Designing an antibody against a Paenibacillus copper amine oxidase-like protein

The target is a copper amine oxidase-like protein from Paenibacillus, or possibly one domain of it: MKNMILIGYMLGGIIGLTGNISDDSHLTLAATAPSTQEKQIYQLQTVNGISLYDNQSSVIEKKGEPALITEDPYIKGFEIYHYPGMNIIFSDGAVNFVEVLAGVDTFTIDGIPIPATVEAVKEALGEPDYVAEDGIVFQRNEALLKLFIDRDTQNLTSIHYYHISAA

The starting antibody Fv, numbered sequentially along each chain, is: VH: EVQLVESGGSVVQPGRALRLSCAASGITISNGDMYWVRQAPGKGLEWLGVIKLYAGSTYYADSVKGRFTISRDNSKNTLYLQMNSLRIEDTAVYYCAKGLTHYIQNYGAMAVWGQGTTVTVSS VL: QSVLTQPRSVSGSPGQSVTISCTGTSSDVGRLNYVSWYQQHPGKAPKFMIYDTSKQPSGVPDRFSGSKSGNTASLIISGLQAEDEADYYCSSEAGSYTRVFGGGTQLTVL

Co-folded model of the target and the binder:
């Protein structure tokens, strides 16, 4: 099976990927882990109960009214729902990504509670599929989970959950 | 109402150090990448460096790498540029800029700009 | 660092369209990725005009548009107005998570 980075490069020329990818060569294919198949129990279908195919009304149904709604002054159709411990970013009414904030104790993947630490995520998902200077990325199907890791302290600073076409 | 305001520009001798500040109001610097850009008198824009939103990584243009350091203090909503070993060619107006909010792709866009602070390096 | 080439000047009359080009080098340096455009009036800070090659930020008039073909990005200004007289800079990825600006183009409205 071809690695995702090869598909990503070919798909990077596709309009959606080209238009949405902030690719400063930040993503590097991680060394192939011999046991990645053993960690495919998690499919990254939801993070904190939110699916990448949710919209604003289904998110409100799941999580209630956000504490605050903000917009980006320059990105048209971009809206951020702020919740305790997480933000949900919408592009044109569809989930663009889910951000799990620094300092939360736990979050859920596919409804299963996971400590919000690099070690716990690696225990659940195995070795990362991609490595960047600012973090590590896990992929299941078309879903990505990126852990942002401070270069100096090695602390987890944020977790993003998004569709590969948003990369 | 949204503002970035640079300060700390002055006249200094070559070999000296200087620290610039960029204070934000009406926007939060902790939700986007932050940039420094300069413009020498009568010249074009020169990109200097970035501090990334997540993980705090910094990257610099070759012309200033090793001499300049970008940092930020999210609690004060302020970005800094520490400039060491200043040279005559560092004479410029220095701008800070903020990138787009909460994006997972680095478009490199410099969306909000300050009005600049002037650094003059002369003997 | 990538080298981006812009014409030093362009001119047009009110109501016309002008195009400002931004060409990367033919080498591996100067690939045009995530091109953005900035307007700068004399004595003023640059203003954000276009991002990601062709996307228009909120608050920028629709008559400003961007495109890319091959190794050349273009800023197109239609319905030219006197206040469009300014310097225009393109910016592109330079690799190693860094950016570069083009040399700038002075637009004169005659």
């Amino acid at each position: 099976m071809k690695n995702m980075i090869l598909i990503g490069y070919m798909l990077g020329g596709i309009i959606g990927l080209t238009g949405n990818i902030s690719d400063d060569s930040h993503l590097t294919l991680a060394a192939t882990a011999p046991s990645t198949q053993e960690k495919q129990i998690y499919q990254l279908q939801t993070v904190n109960g939110i699916s990448l195919y949710d919209n604003q009304s289904s998110v409100i149904e799941k999580k209630g009214e956000p504490a605050l709604i903000t917009e980006d002054p320059y990105i048209k159709g971009f809206e951020i729902y702020h919740y305790p411990g997480m933000n949900i970013i919408f592009s044109d009414g569809a989930v663009n990504f889910v951000e799990v904030l620094a300092g939360v104790d736990t979050f859920t993947i596919d409804g299963i509670p996971i400590p919000a630490t690099v070690e716990a995520v690696k225990e659940a998902l195995g070795e990362p599929d991609y490595v960047a200077e600012d973090g590590i990325v896990f992929q299941r199907n078309e879903a990505l989970l990126k852990l942002f890791i401070d270069r100096d302290t090695q602390n987890l600073t944020s977790i993003h959950y998004y569709h590969i076409s948003a990369a | 109402e949204v503002q970035l305001v640079e300060s700390g520009g002055s006249v200094v001798q070559p070999g000296r150090a200087l620290r610039l500040s960029c204070a934000a109001s009406g926007i939060t610097i902790s939700n986007g990448d932050m940039y420094w850009v300069r413009q020498a008198p009568g010249k074009g824009l020169e990109w200097l460096g970035v501090i990334k939103l997540y993980a705090g990584s910094t990257y610099y243009a070759d012309s200033v790498k090793g001499r300049f350091t970008i940092s930020r203090d999210n609690s004060k909503n302020t970005l800094y540029l520490q400039m060491n070993s200043l040279r005559i060619e560092d004479t410029a107006v220095y701008y800070c800029a903020k990138g787009l909010t909460h994006y997972i792709q680095n478009y490199g866009a410099m969306a909000v700009w300050g009005q600049g602070t002037t650094v003059t390096v002369s003997s | 660092q990538s080298v981006l080439t812009q014409p030093r000047s362009v001119s047009g009359s009110p109501g016309q369209s002008v195009t400002i080009s931004c060409t990367g080098t033919s080498s591996d340096v100067g690939r045009l990725n995530y091109v953005s455009w900035y307007q700068q009036h004399p004595g003023k800070a640059p203003k954000f005009m276009i991002y990601d090659t062709s996307k228009q930020p909120s608050g920028v008039p629709d008559r400003f548009s961007g495109s890319k073909s091959g190794n050349t990005a273009s800023l197109i200004i239609s319905g030219l107005q006197a206040e469009d007289e300014a310097d225009y800079y393109c910016s592109s990825e330079a690799g190693s998570y860094t950016r570069v600006f083009g040399g700038g183009t002075q637009l004169t409205v005659l």

All structures here are modelled, so every effect on binding is a prediction rather than a measurement.

1. Does heavy-chain A to S at position 55 improve predicted binding? Yes, greatly, and this mutant becomes the incumbent. Alanine only rests against target D134. Serine keeps that contact and hydrogen-bonds to target E133, while its backbone pairs with that of target R151. A small hydroxyl seems to suit this acidic patch, though the pose also shifts, bringing light-chain D62 into a salt bridge with target K76.

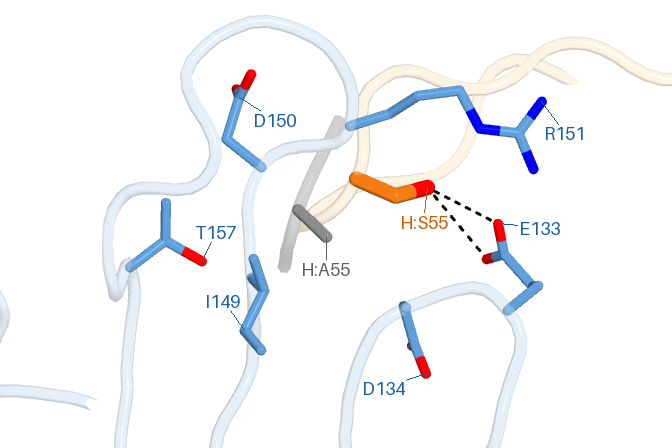
Heavy-chain A to S at position 55, old side chain gray and new orange, with target residues including E133, D134 and R151 in blue. The close-ups each come from a single predicted structure, whose polar contacts are dashed; the text goes by what most predictions agree on, which may be fewer bonds.

2. Is heavy-chain S to D at position 55 predicted to bind worse than the incumbent? Yes, far worse. The antibody adopts a different pose, where aspartate merely grazes the target and serine's hydrogen bonds are gone. Repulsion from target E133 and D134 is the likely cause.

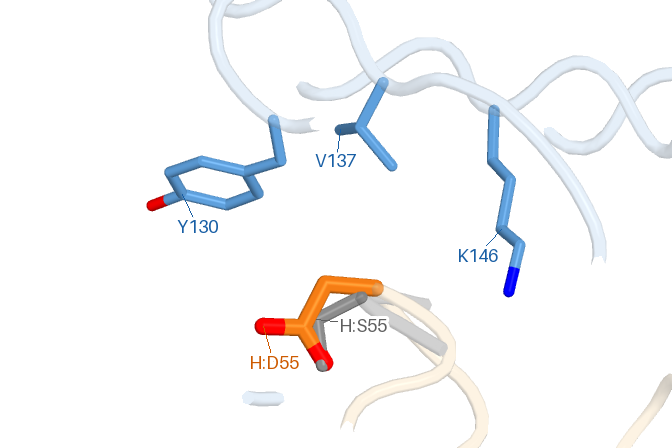
Heavy-chain S to D at position 55, with the old binder laid onto the new pose, near target Y130, V137 and K146.

3. Would ordering heavy-chain K to R at position 52, S to E at position 57 and Y to V at position 59 give us a better predicted binder? No, a worse one. The arginine forms a salt bridge with target D134, and the glutamate another with target R151. But the serine and tyrosine both hydrogen-bonded to target E133, which now has a like charge beside it and no steady contact with the valine. That trade may explain the decline, though no change is isolated.

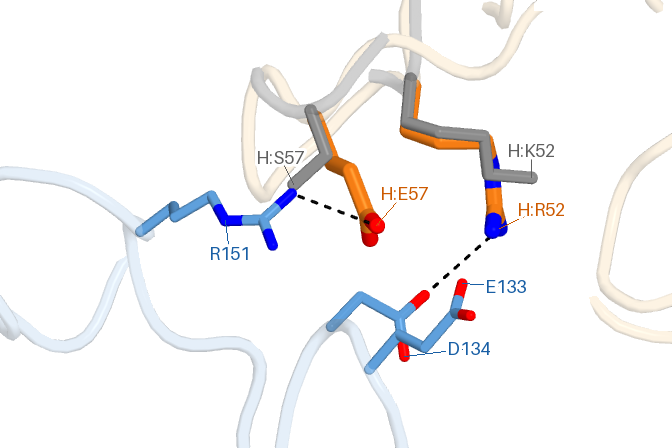
Heavy-chain S to E at position 57 and K to R at position 52, with target E133, D134 and R151.

4. Should we expect light-chain E to S at position 93 to boost binding? No, expect a decline. Glutamate hydrogen-bonds to target S25 and H26 and lies against the histidine. The shorter serine bonds to target D24 instead, and the shifted pose separates heavy-chain S55 from its hydrogen-bond partner, target E133. Glutamate's reach probably matters.

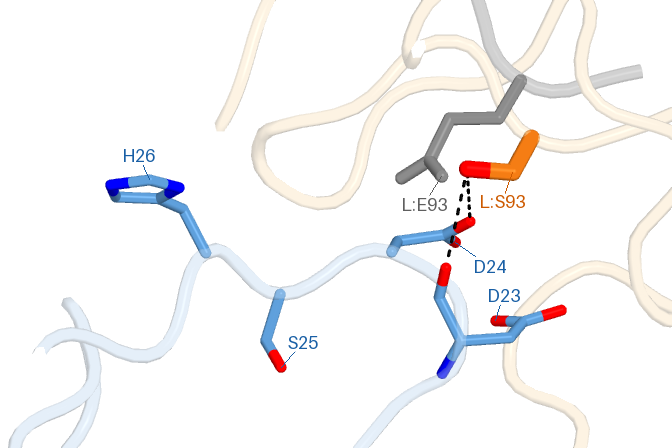
Light-chain E to S at position 93, with target D23, D24, S25 and H26.

5. Do heavy-chain Y to F at position 103 and light-chain Y to L at positions 34 and 97 make a better predicted binder? No, it is about the same, and the incumbent stays. Heavy-chain F103 still meets target I75 and F78 but has no hydroxyl for target D72. Light-chain L34 gives up hydrogen bonds to the backbone of target D23 and S25, while light-chain L97 keeps target E133 and swaps H26 for D24. These tyrosines appear replaceable as a group.

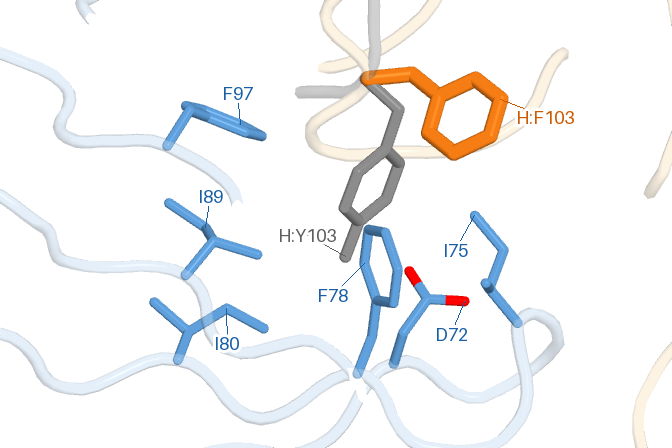
Heavy-chain Y to F at position 103, with target residues including D72, I75, F78 and F97.

6. Is the mutant with heavy-chain H to L at position 102, I to F at position 104 and Q to I at position 105 predicted to bind worse? No, it is comparable, so we keep the incumbent. Leucine settles against target I80 and I89, where histidine had only glancing contacts elsewhere. Phenylalanine adds target F97 and F148 to H160 and Y162, and the new isoleucine retains target A167. This extra nonpolar contact may be offset by the loss of polar links to target E133 and K76 as the pose shifts.

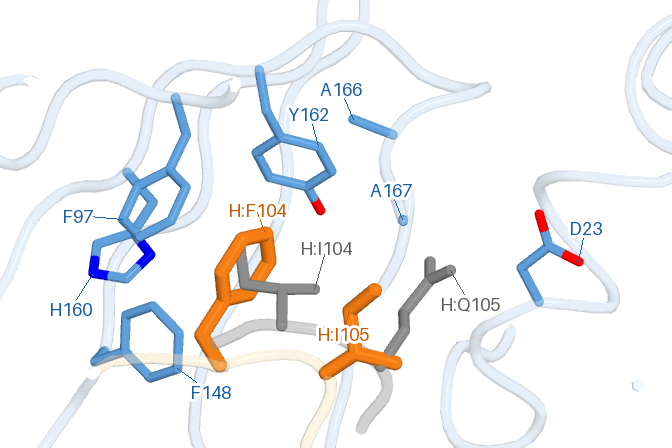
Heavy-chain I to F at position 104 and Q to I at position 105, with target residues including F97, F148, H160, Y162 and A167.

7. Would ordering heavy-chain Y to Q at position 103, with light-chain S to V at position 58 and S to D at position 96, give us a better predicted binder? Yes, and all three changes enter the incumbent. Glutamine keeps target I75 and F78 but releases D72, which now hydrogen-bonds to heavy-chain T101. Valine preserves the backbone bond to target Y74 and trades serine's side-chain bond for contact with target K76. Light-chain position 96 has no steady contact either way. We cannot credit any one change.

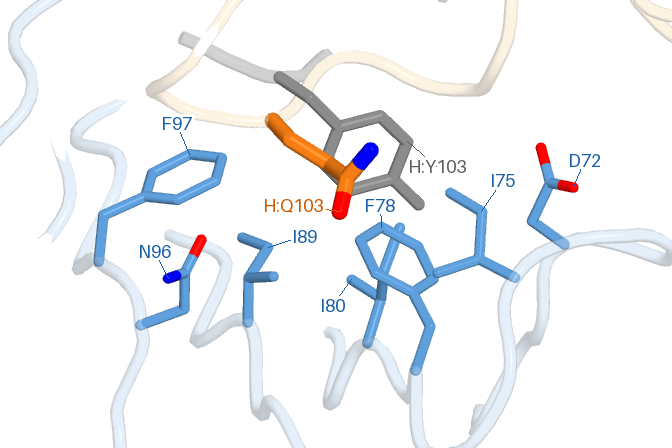
Heavy-chain Y to Q at position 103, with target residues including D72, I75, F78 and F97.

8. Should we expect heavy-chain H to F at position 102 to boost binding? No, expect a decline. Histidine lies against target F97 and H160, whereas phenylalanine meets target I80, I89 and F97. Those are reasonable nonpolar partners, but heavy-chain Q103 loses target F78, and heavy-chain I104 loses target A166 and A167. The larger ring may displace the rest of its loop.

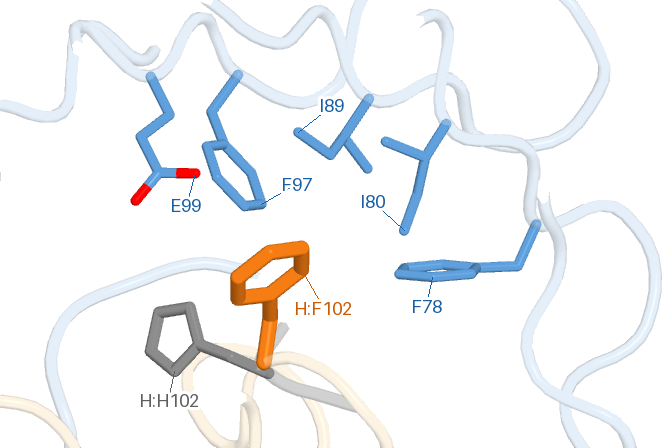
Heavy-chain H to F at position 102, with the old binder laid onto the new pose, near target I80, I89 and F97.

9. Do heavy-chain S to D at position 57 and light-chain P to V at position 57 improve predicted binding? No, they make it far worse. Valine touches target Y74 as proline did. Aspartate gains a salt bridge with target R151 but replaces a hydrogen bond to target E133 with a nearby like charge, echoing mutant 3. Repulsion is a plausible culprit, though losing proline's rigidity could also contribute.

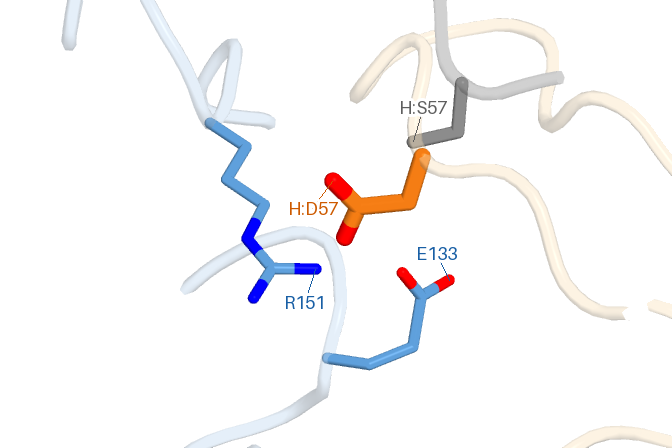
Heavy-chain S to D at position 57, with target E133 and R151.

10. Is the mutant with heavy-chain L to R at position 53 and Q to M at position 105 predicted to bind worse? No, it is better, and becomes the incumbent. Arginine only brushes target F148 and H160, where leucine had no steady contact, and methionine touches target A167 as glutamine did. These contacts hardly explain the gain. The shifted pose may help, since heavy-chain L100 regains target Y74, and heavy-chain H102 meets target I80 and takes over hydrogen bonding to D72.

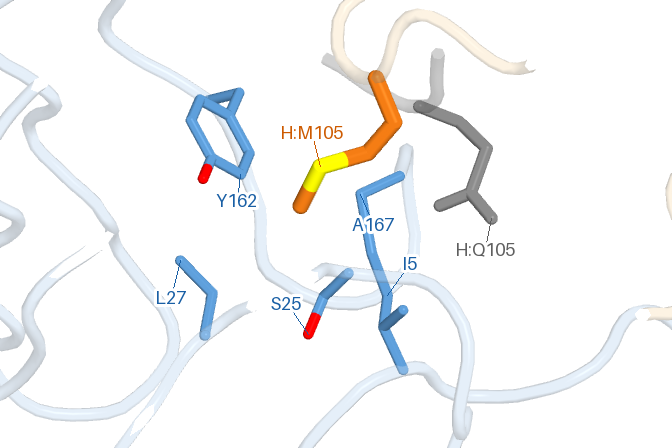
Heavy-chain Q to M at position 105, with the old binder laid onto the new pose, near target L27, Y162 and A167.

11. Would ordering light-chain Y to F at position 97 give us a better predicted binder? No, an equivalent one, so tyrosine stays. Both rings rest on target H26 and E133, suggesting that the hydroxyl adds little.

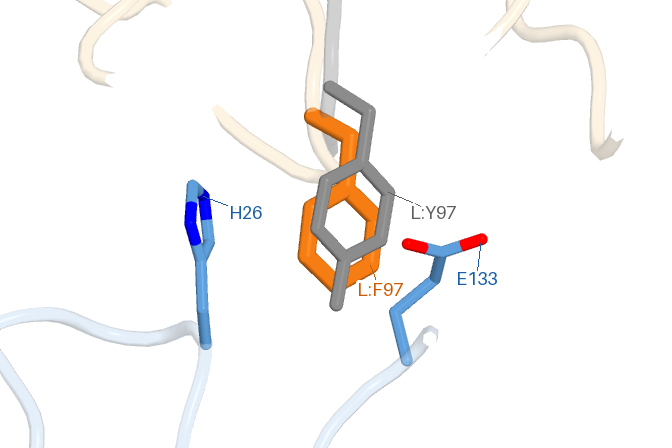
Light-chain Y to F at position 97, with target H26 and E133.

12. Should we expect heavy-chain Y to V at position 54 to boost binding? No, expect a steep decline. Tyrosine covers target F148 and S158, hydrogen-bonds to target E99, and bonds through its backbone to target T157. Valine retains only F148, and nearby heavy-chain S55 and S57 lose their holds too, despite a new salt bridge from heavy-chain R53 to target E99. The tyrosine seems to anchor its whole loop.

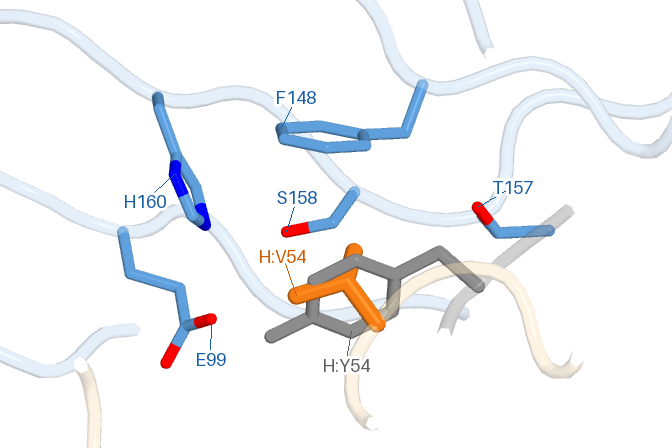
Heavy-chain Y to V at position 54, with target E99, F148, T157, S158 and H160.

13. Does heavy-chain Q to I at position 103 improve predicted binding? No, it is about the same, and glutamine remains. In this pose either side chain only skims target I75, F97 and H160, which probably explains why polarity matters so little.

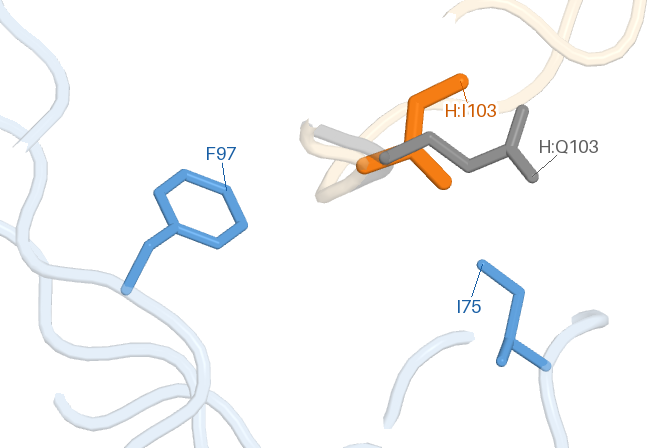
Heavy-chain Q to I at position 103, with target I75 and F97.

14. Is the mutant with heavy-chain H to P at position 102 and I to F at position 104 predicted to bind worse? Yes, far worse. Proline touches target D72, I75 and F78 but loses histidine's hydrogen bond to D72 and its contact with I80 and I89. Isoleucine spanned target N96, F97, Y162, A166 and A167, while phenylalanine keeps only F97. Since mutant 6 tolerates this phenylalanine, proline may be distorting the loop, but the backgrounds differ and neither change is tested alone.

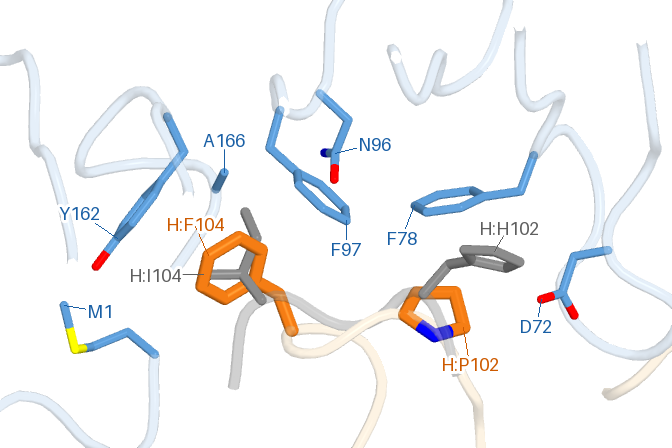
Heavy-chain I to F at position 104 and H to P at position 102, with target residues including D72, F78, F97 and Y162.

15. Would ordering heavy-chain S to G at position 57 give us a better predicted binder? No, an equivalent one, so serine stays. Glycine drops the hydrogen bond to target E133 and just grazes target R151. That bond looks dispensable, so if this position hurt mutants 3 and 9, the added acid is the likelier reason.

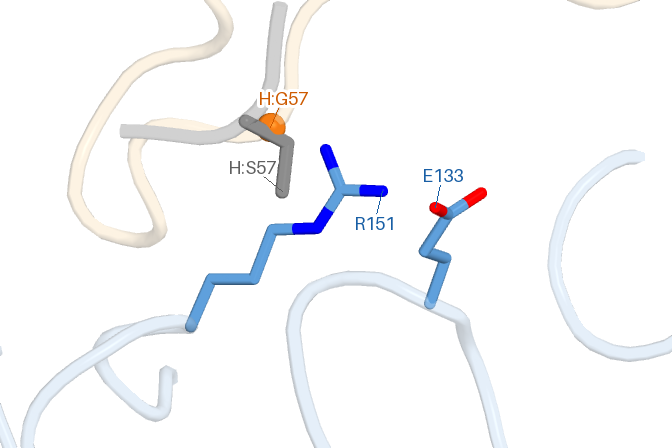
Heavy-chain S to G at position 57, with target E133 and R151.

The best design overall is mutant 10, predicted to bind far better than the start, with a confidently modelled interface. It carries heavy-chain R53, S55, Q103 and M105, and light-chain V58 and D96: VH: EVQLVESGGSVVQPGRALRLSCAASGITISNGDMYWVRQAPGKGLEWLGVIKRYSGSTYYADSVKGRFTISRDNSKNTLYLQMNSLRIEDTAVYYCAKGLTHQIMNYGAMAVWGQGTTVTVSS VL: QSVLTQPRSVSGSPGQSVTISCTGTSSDVGRLNYVSWYQQHPGKAPKFMIYDTSKQPVGVPDRFSGSKSGNTASLIISGLQAEDEADYYCSSEAGDYTRVFGGGTQLTVL

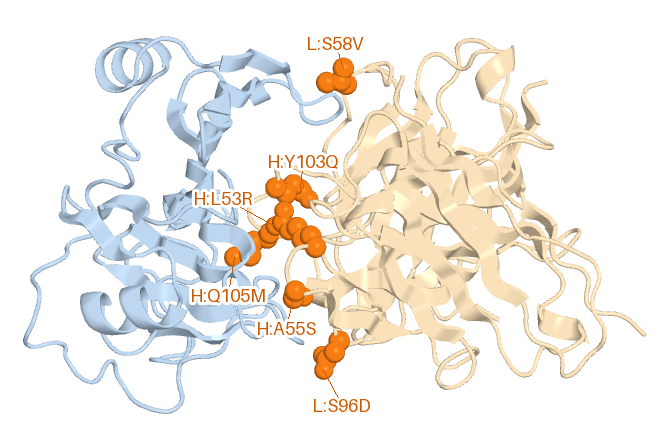
The whole final complex, target pale blue and binder pale orange, with side chains that differ from the start as orange spheres.

What does this target want? The predictions favor a tyrosine at heavy-chain 54 to reach target E99 and cover F148, and a small hydroxyl at heavy-chain 55 beside the acidic E133 and D134. They favor histidine at heavy-chain 102, between target D72 and the nonpolar I80 and I89, and the long glutamate at light-chain 93 for target H26. In the final model, heavy-chain I104 supplies a nonpolar side chain for target F97 and Y162, heavy-chain Y59 bonds to target E133, and light-chain D62 pairs with target K76. Nonpolar heavy-chain L100, A111 and V112 and light-chain F48, P57 and V58 surround target Y74, though none is tested alone. Heavy-chain 103 and light-chain 97 allow some variety. The predictions argue against an acid at heavy-chain 55, shrinking heavy-chain 54 to valine, and phenylalanine at heavy-chain 102. Less certainly, they disfavor proline at heavy-chain 102 and acids at heavy-chain 57, even when these form a salt bridge with target R151.